The starting design is a nanobody set against a largely helical surface of its target, an Antitoxin Xre/MbcA/ParS-like toxin-binding domain-containing protein from Andreprevotia.

Target sequence: MAHHLKILRIAQELDEQLADQPELRAELMMLAENAPHELLPWLNVVEHAESVLGDLHSAVAWFRNPESTLNGATPASLLYQPDGVELAQTILTKMQQKKRF

Starting nanobody: QVQLVESGGGLVQAGGSLRLSCAASGFTVSSARMWWYRQAPGKEREWVAAIAYDRGSTWYADSVKGRFTISRDNAKNTVYLQMNSLKPEDTAVYYCNVRLLEGGQGVQNYWGQGTQVTVSA

Co-folded model of the target and the binder:
Amino acid sequence: MAHHLKILRIAQELDEQLADQPELRAELMMLAENAPHELLPWLNVVEHAESVLGDLHSAVAWFRNPESTLNGATPASLLYQPDGVELAQTILTKMQQKKRF
Amino acid sequence: QVQLVESGGGLVQAGGSLRLSCAASGFTVSSARMWWYRQAPGKEREWVAAIAYDRGSTWYADSVKGRFTISRDNAKNTVYLQMNSLKPEDTAVYYCNVRLLEGGQGVQNYWGQGTQVTVSA
């Protein structure tokens, strides 16, 4: 129940920000509708990103834009890698640590 | 270069079985989500089955659940679709599909040429 509503809100934000990446958008929608368990670890990633970056809009912007620690690939591209959740979480943890004084 | 080649289609009577193969090259099937789709005459292409790269979790469209099984053989770099209890409604061209991240090119979507399955009443 709560996971479904969270996925829907994330999907709406992605729909707004992924107009130029229709294949990624389609994959996420297909997984959300047909295999939502594949997305559960990514919900945790988005929640972590929201915590580090301040809001959902900023988290999705991080997810879809080039990431320097990925040599210009986007965090979204990690959806297509087996260790992608772990790599995404590692990036966010390091960003969080660098924000301290 | 990525290629997907489907085989194993044919003509079969209702209630029969077929096993489709998707031989992959240019990437490792265990490292990608692999999908089967089908397209019946005059209809849109529709999703049938998928297998995850991690532990190989599988998902099926409601219309085939309990009758079809997707699997893979990592040593042969091949994905299979076992189709049992076939119905005339299963008549279609069957395609395997993969989406891969290819460096700065982004996500690329690959399809095989398809294999025809015809189920007679």
């Amino acid at each position: 129940m709560a996971h479904h509503l969270k996925i829907l809100r994330i999907a709406q934000e992605l729909d707004e920000q992924l107009a130029d990446q229709p294949e990624l958008r389609a994959e996420l929608m297909m997984l959300a509708e047909n295999a939502p368990h594949e997305l559960l670890p990514w919900l945790n990633v988005v929640e972590h990103a929201e915590s580090v970056l301040g809001d959902l809009h900023s988290a999705v912007a991080w997810f879809r834009n080039p990431e320097s620690t990925l040599n210009g690939a986007t965090p979204a591209s990690l959806l297509y890698q087996p260790d992608g959740v772990e790599l995404a979480q590692t990036i966010l943890t390091k960003m969080q640590q660098k924000k301290r004084f | 270069q990525v290629q997907l080649v489907e085989s194993g289609g044919g003509l079969v009577q209702a209630g029969g079985s077929l096993r489709l193969s998707c031989a992959a090259s240019g990437f490792t099937v265990s490292s990608a989500r692999m999908w089967w789709y089908r397209q019946a005459p005059g209809k849109e292409r529709e999703w049938v089955a998928a297998i995850a790269y991690d532990r190989g979790s599988t998902w099926y469209a409601d219309s085939v659940k309990g009758r079809f099984t997707i699997s893979r053989d990592n040593a042969k770099n091949t994905v299979y679709l076992q189709m049992n209890s076939l119905k005339p409604e299963d008549t279609a061209v069957y395609y395997c599909n993969v989406r891969l991240l290819e460096g700065g090119q982004g996500v690329q979507n690959y399809w095989g040429q398809g294999t025809q399955v015809t189920v007679s009443a």

Every structure and binding outcome described here is a computational prediction, not a measurement. Residues are numbered sequentially along each chain, without an antibody numbering scheme.

In CDR1, the binder's R33 forms salt bridges with target E27 and E38, rests against L31 and hydrogen-bonds to the backbone of L79. Binder W35 and framework W47 cover target M30, with W47 also reaching N34. In CDR2, W59 lies against target A35 and E38, while Y53 sits by Q81 and P82 and hydrogen-bonds to the L79 and Q81 backbone. In CDR3, R99 pairs with target E27, both R99 and V107 lean on Y80, and L101 touches S77.

Each variant changes the binder and is compared with the baseline, the best design up to that point.

## S31T+Y53F

Our model estimates that S31T+Y53F boosts binding. Binder T31, like the serine before it, only grazes target Y80 and P82. F53 gives up the tyrosine's backbone hydrogen bonds but keeps its ring against Q81 and P82 and adds Y80. Ring packing may matter more here than the hydroxyl, though neither substitution can be credited alone. Both enter the baseline.

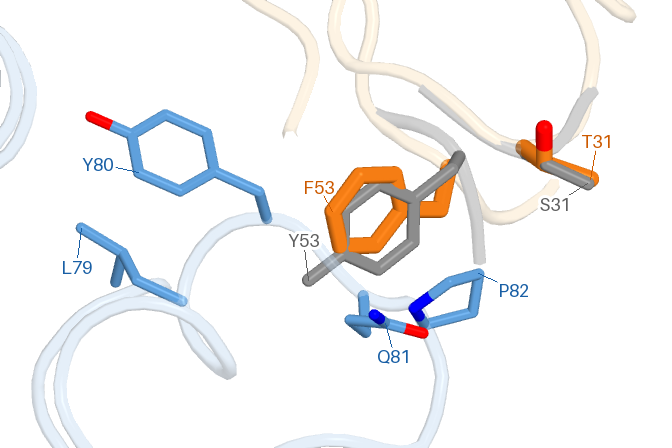
Y53F and S31T near target L79, Y80, Q81 and P82, with old side chains gray, new ones orange and target residues blue. In every panel, a dashed line is a polar contact in that particular model; the text goes by what most predictions agree on, which may be fewer bonds.

## V107T

The V107T variant should bind the target less tightly than the baseline. Both side chains touch target Y80, so the contacts do not explain the drop. Threonine swaps a methyl for a hydroxyl, which may suit an aromatic neighbor less well. V107 stays.

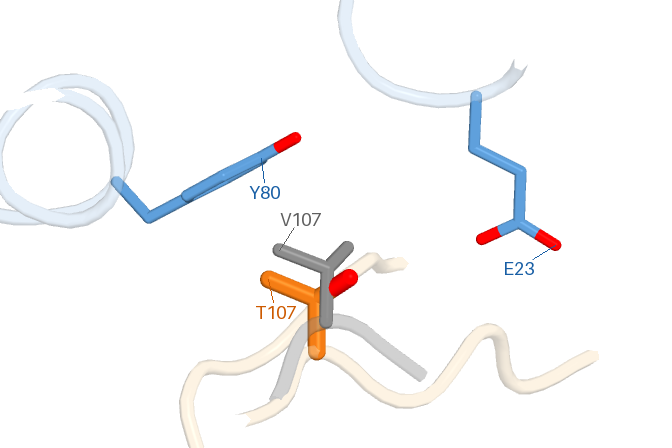
V107T with target E23 and Y80.

## F53G+V107P

Note that F53G+V107P is expected to weaken the complex greatly, and no reliable pose emerges. Glycine removes the ring lying on target Y80, Q81 and P82, while proline could reshape CDR3 where valine met Y80. Either could be responsible, and neither is kept.

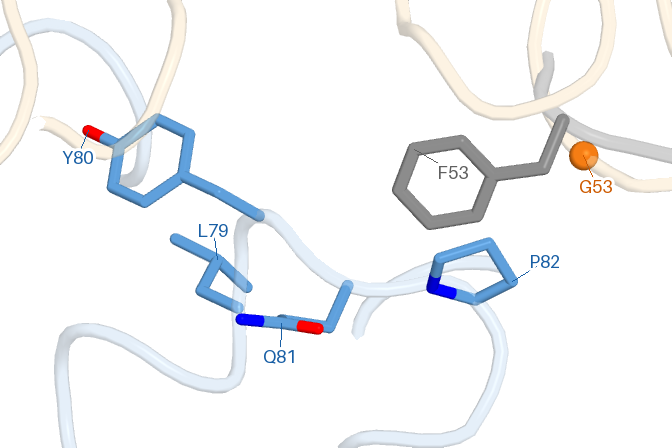
F53G overlaid on the baseline pose, beside target L79, Y80, Q81 and P82.

## R33L

Our model estimates that R33L sharply diminishes binding, leaving the nanobody without a convincing placement. Leucine might still pack against target L31, but its side chain cannot pair with E27 and E38 or donate a hydrogen bond to L79. The baseline keeps arginine.

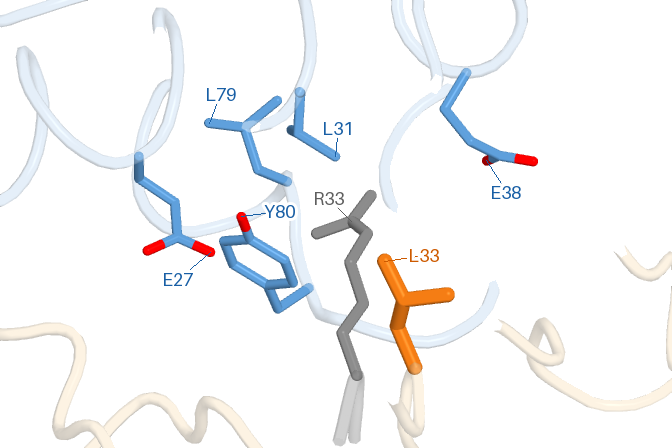
R33L with target E27, L31, E38, L79 and Y80.

## W35N+F53N

The W35N+F53N variant should bind far less tightly than the baseline, and its position on the target is uncertain. Small polar amides replace two rings, one covering target M30 and L31, the other Y80 through P82. Lost nonpolar packing is a likely cause, but we cannot apportion it. The pair is dropped.

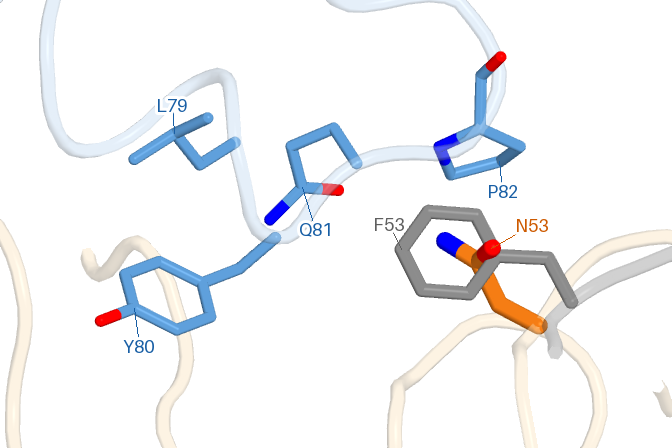
F53N with target L79, Y80, Q81 and P82.

## R99D

R99D is expected to weaken the complex severely, with no dependable pose. Binder R99 forms a salt bridge with target E27. Aspartate is shorter and would bring negative charge toward that glutamate, plausibly replacing attraction with repulsion. R99 remains.

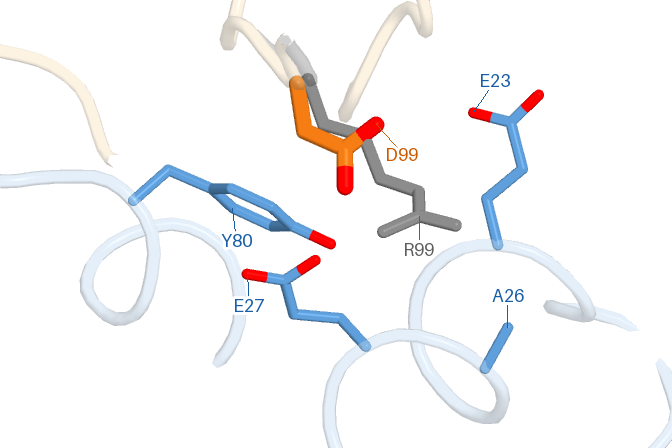
R99D overlaid on the baseline pose, beside target E23, A26, E27 and Y80.

## F53G+L101A

Our model estimates a large loss of binding for F53G+L101A and cannot place it with confidence. The ring against target Y80 through P82 disappears again, and alanine trims the side chain touching S77. Both F53G variants fare badly, which casts suspicion on glycine without isolating it. The baseline stands.

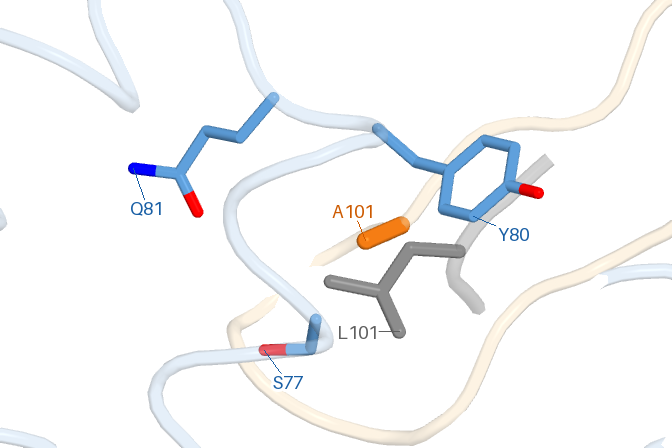
L101A with target S77, Y80 and Q81.

## R33W

The R33W variant should bind much more weakly than the baseline, and it lacks a trustworthy pose. Tryptophan is large but rigid and uncharged, so bulk apparently cannot replace arginine's interactions with target E27, E38 and L79. It is set aside.

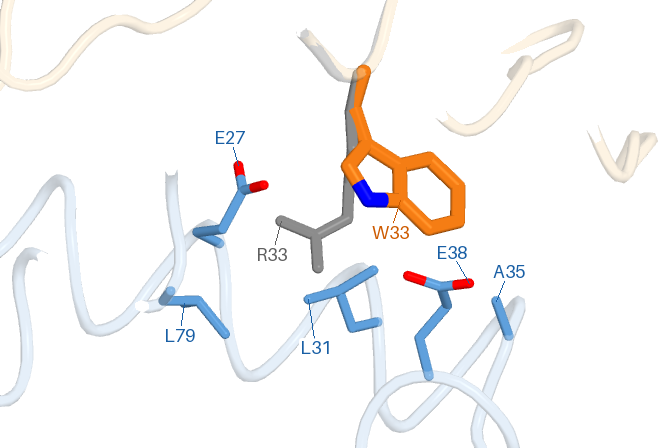
R33W overlaid on the baseline pose, beside target E27, L31, A35, E38 and L79.

## R33N+L101Q

Note that R33N+L101Q is expected to weaken the complex greatly, again without a credible pose. Asparagine can hydrogen-bond, but lacks arginine's reach and charge, while glutamine makes the residue beside target S77 polar. The earlier results at binder position 33 suggest that R33N could suffice to explain this. Neither substitution is retained.

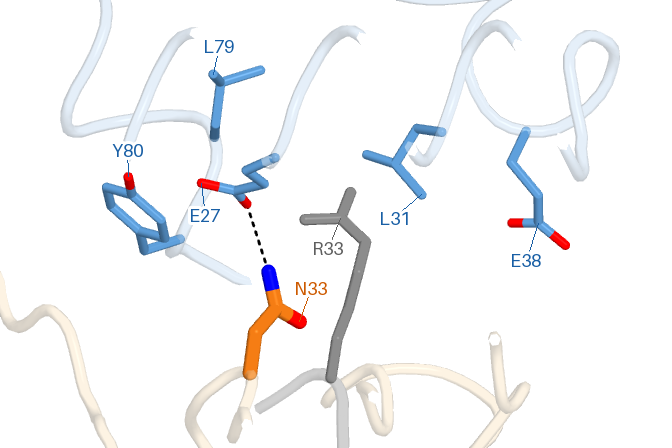
R33N with target E27, L31, E38, L79 and Y80.

## R99A

Our model estimates that R99A strongly diminishes binding and yields no reliable arrangement. Alanine removes the salt bridge to target E27 without adding negative charge. Repulsion is therefore unnecessary to explain R99D, as losing arginine seems costly in itself. R99 stays.

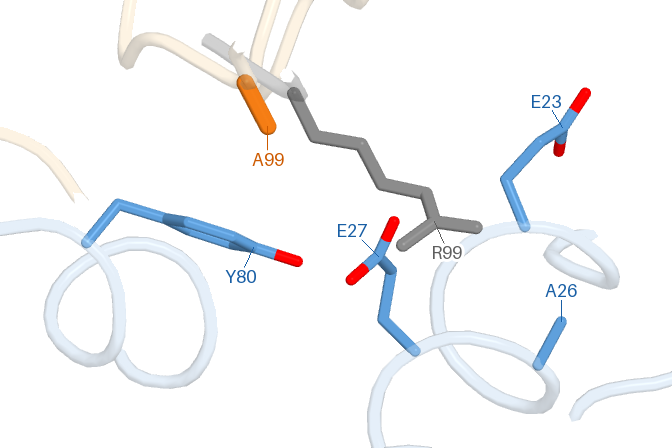
R99A with target E23, A26, E27 and Y80.

## R33K

The R33K variant should bind about as well as the baseline. Lysine keeps the hydrogen bond to the target's L79 backbone but loses the salt bridges and the L31 contact. Elsewhere, binder W35 gains target Y80, L101 gains Q81 and V107 gains S77, perhaps compensating. Position 33 seems to need a long, positive hydrogen-bond donor more than those particular salt bridges. With no clear gain, arginine remains.

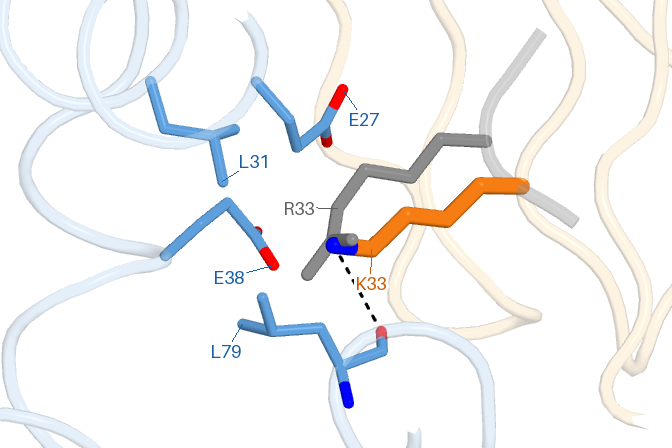
R33K with target E27, L31, E38 and L79.

## F53S+R99L

F53S+R99L is expected to weaken the complex drastically, leaving its geometry unresolved. Serine removes the ring at target Y80 through P82, and leucine cannot form a salt bridge with E27. Since removing R99 alone is already damaging, this says little about serine. Both are discarded.

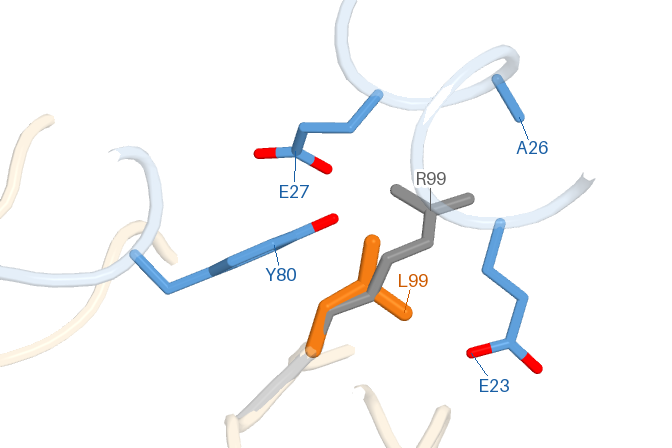
R99L overlaid on the baseline pose, beside target E23, A26, E27 and Y80.

## T31W

Our model estimates that T31W diminishes binding. Threonine only brushes target Y80 and P82, whereas tryptophan settles against P82. That firmer contact does not account for the decline, though a bulky ring may be awkward at this edge of the interface. T31 is kept.

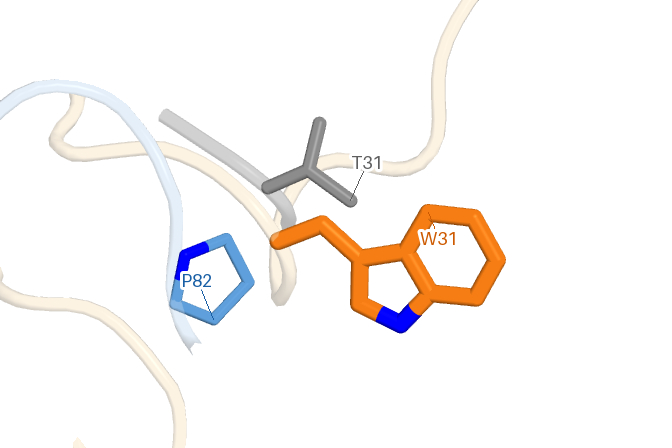
T31W with target P82.

## L101W

The L101W variant should bind more tightly than the baseline. Leucine touches only target S77, while tryptophan spreads across T74, A76, S77 and Y80. Binder T31 also settles onto target P82, and V107 reaches L24. The broad ring probably covers surface that leucine left unused. W101 joins the baseline.

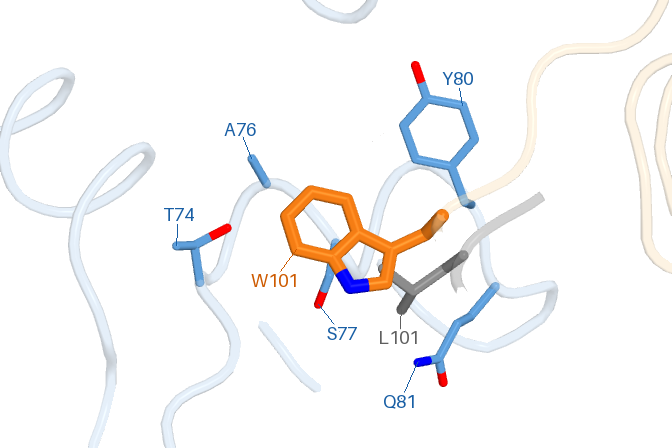
L101W with target T74, A76, S77, Y80 and Q81.

## W59E

Note that W59E is expected to weaken the complex greatly. Tryptophan lies against target A35 and E38, but glutamate touches N34 and A35 instead. The effect spreads to target E23, which loses the baseline's salt bridge from binder R99 and its hydrogen bond and packing with N109. Losing the ring may unsettle the pose, with negative charge near E38 perhaps contributing. W59 stays.

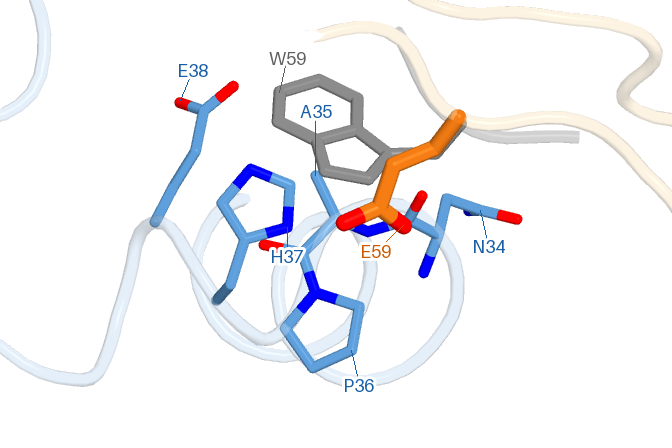
W59E with target N34, A35, P36, H37 and E38.

## W35Y

Our model estimates that W35Y boosts binding. Tryptophan rests on target M30 and L31, whereas tyrosine keeps M30 and both packs against and hydrogen-bonds to E27. Binder W59 picks up L31, and R33 loses its salt bridge to E27. Tyrosine seems well suited to this boundary between nonpolar and acidic surface, offering a ring to one and a hydroxyl to the other. Y35 enters the baseline.

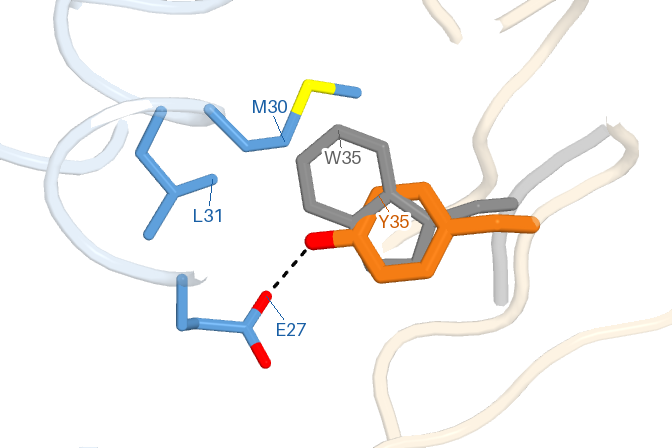
W35Y with target E27, M30 and L31.

## N109S

The N109S variant should bind about as well as the baseline. Serine still touches target E23 but loses asparagine's hydrogen bond to it, suggesting that this bond contributes little. N109 is retained.

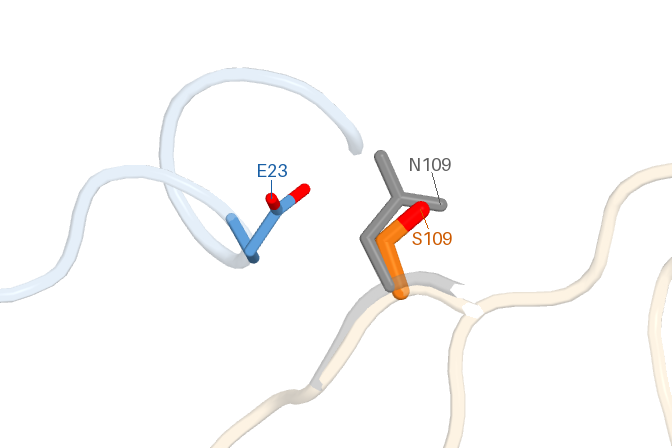
N109S with target E23.

## W59N

W59N is expected to weaken the complex severely. Tryptophan now spans target L31, N34, A35 and E38, while asparagine only skims M30, N34 and A35. Binder W101 also loses target A76. Since neutral asparagine fares badly just as glutamate does, the missing aromatic surface is the likelier shared cause. The baseline is unchanged.

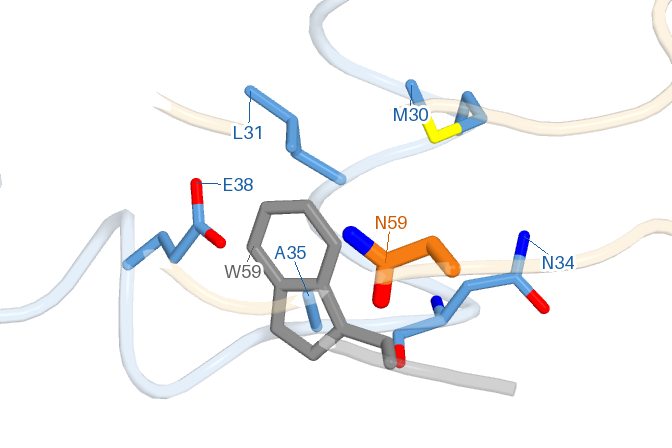
W59N with target M30, L31, N34, A35 and E38.

## What the target wants

The best design carries S31T+W35Y+Y53F+L101W. It is predicted to bind far better than the start, with moderate confidence in the modelled interface.

Final nanobody: QVQLVESGGGLVQAGGSLRLSCAASGFTVSTARMYWYRQAPGKEREWVAAIAFDRGSTWYADSVKGRFTISRDNAKNTVYLQMNSLKPEDTAVYYCNVRLWEGGQGVQNYWGQGTQVTVSA

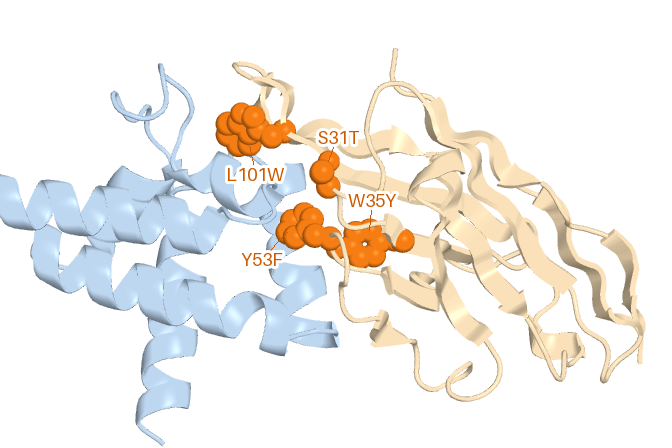
The final complex, with the target pale blue, the binder pale orange and side chains differing from the start as orange spheres.

The predictions favor long, positive side chains facing the target's glutamates. Binder position 33 takes arginine or lysine, both reaching the L79 backbone. Position 99 favors arginine, which in the final design pairs with target E23 and lies along A26 and E27.

Around these charges, the predictions favor aromatic rings: binder Y35 at target E27 and M30, W59 across L31, N34, A35 and E38, and W101 over T74, A76, S77 and Y80. Binder F53 covers target Y80 through P82, although it is never changed alone, and the untested W47 covers M30 and N34. Position 107 prefers valine to threonine, while position 109 accepts asparagine or serine.

The modelled results argue against removing the positive charge at binder positions 33 or 99, replacing interface rings with small or polar residues, and putting tryptophan at position 31.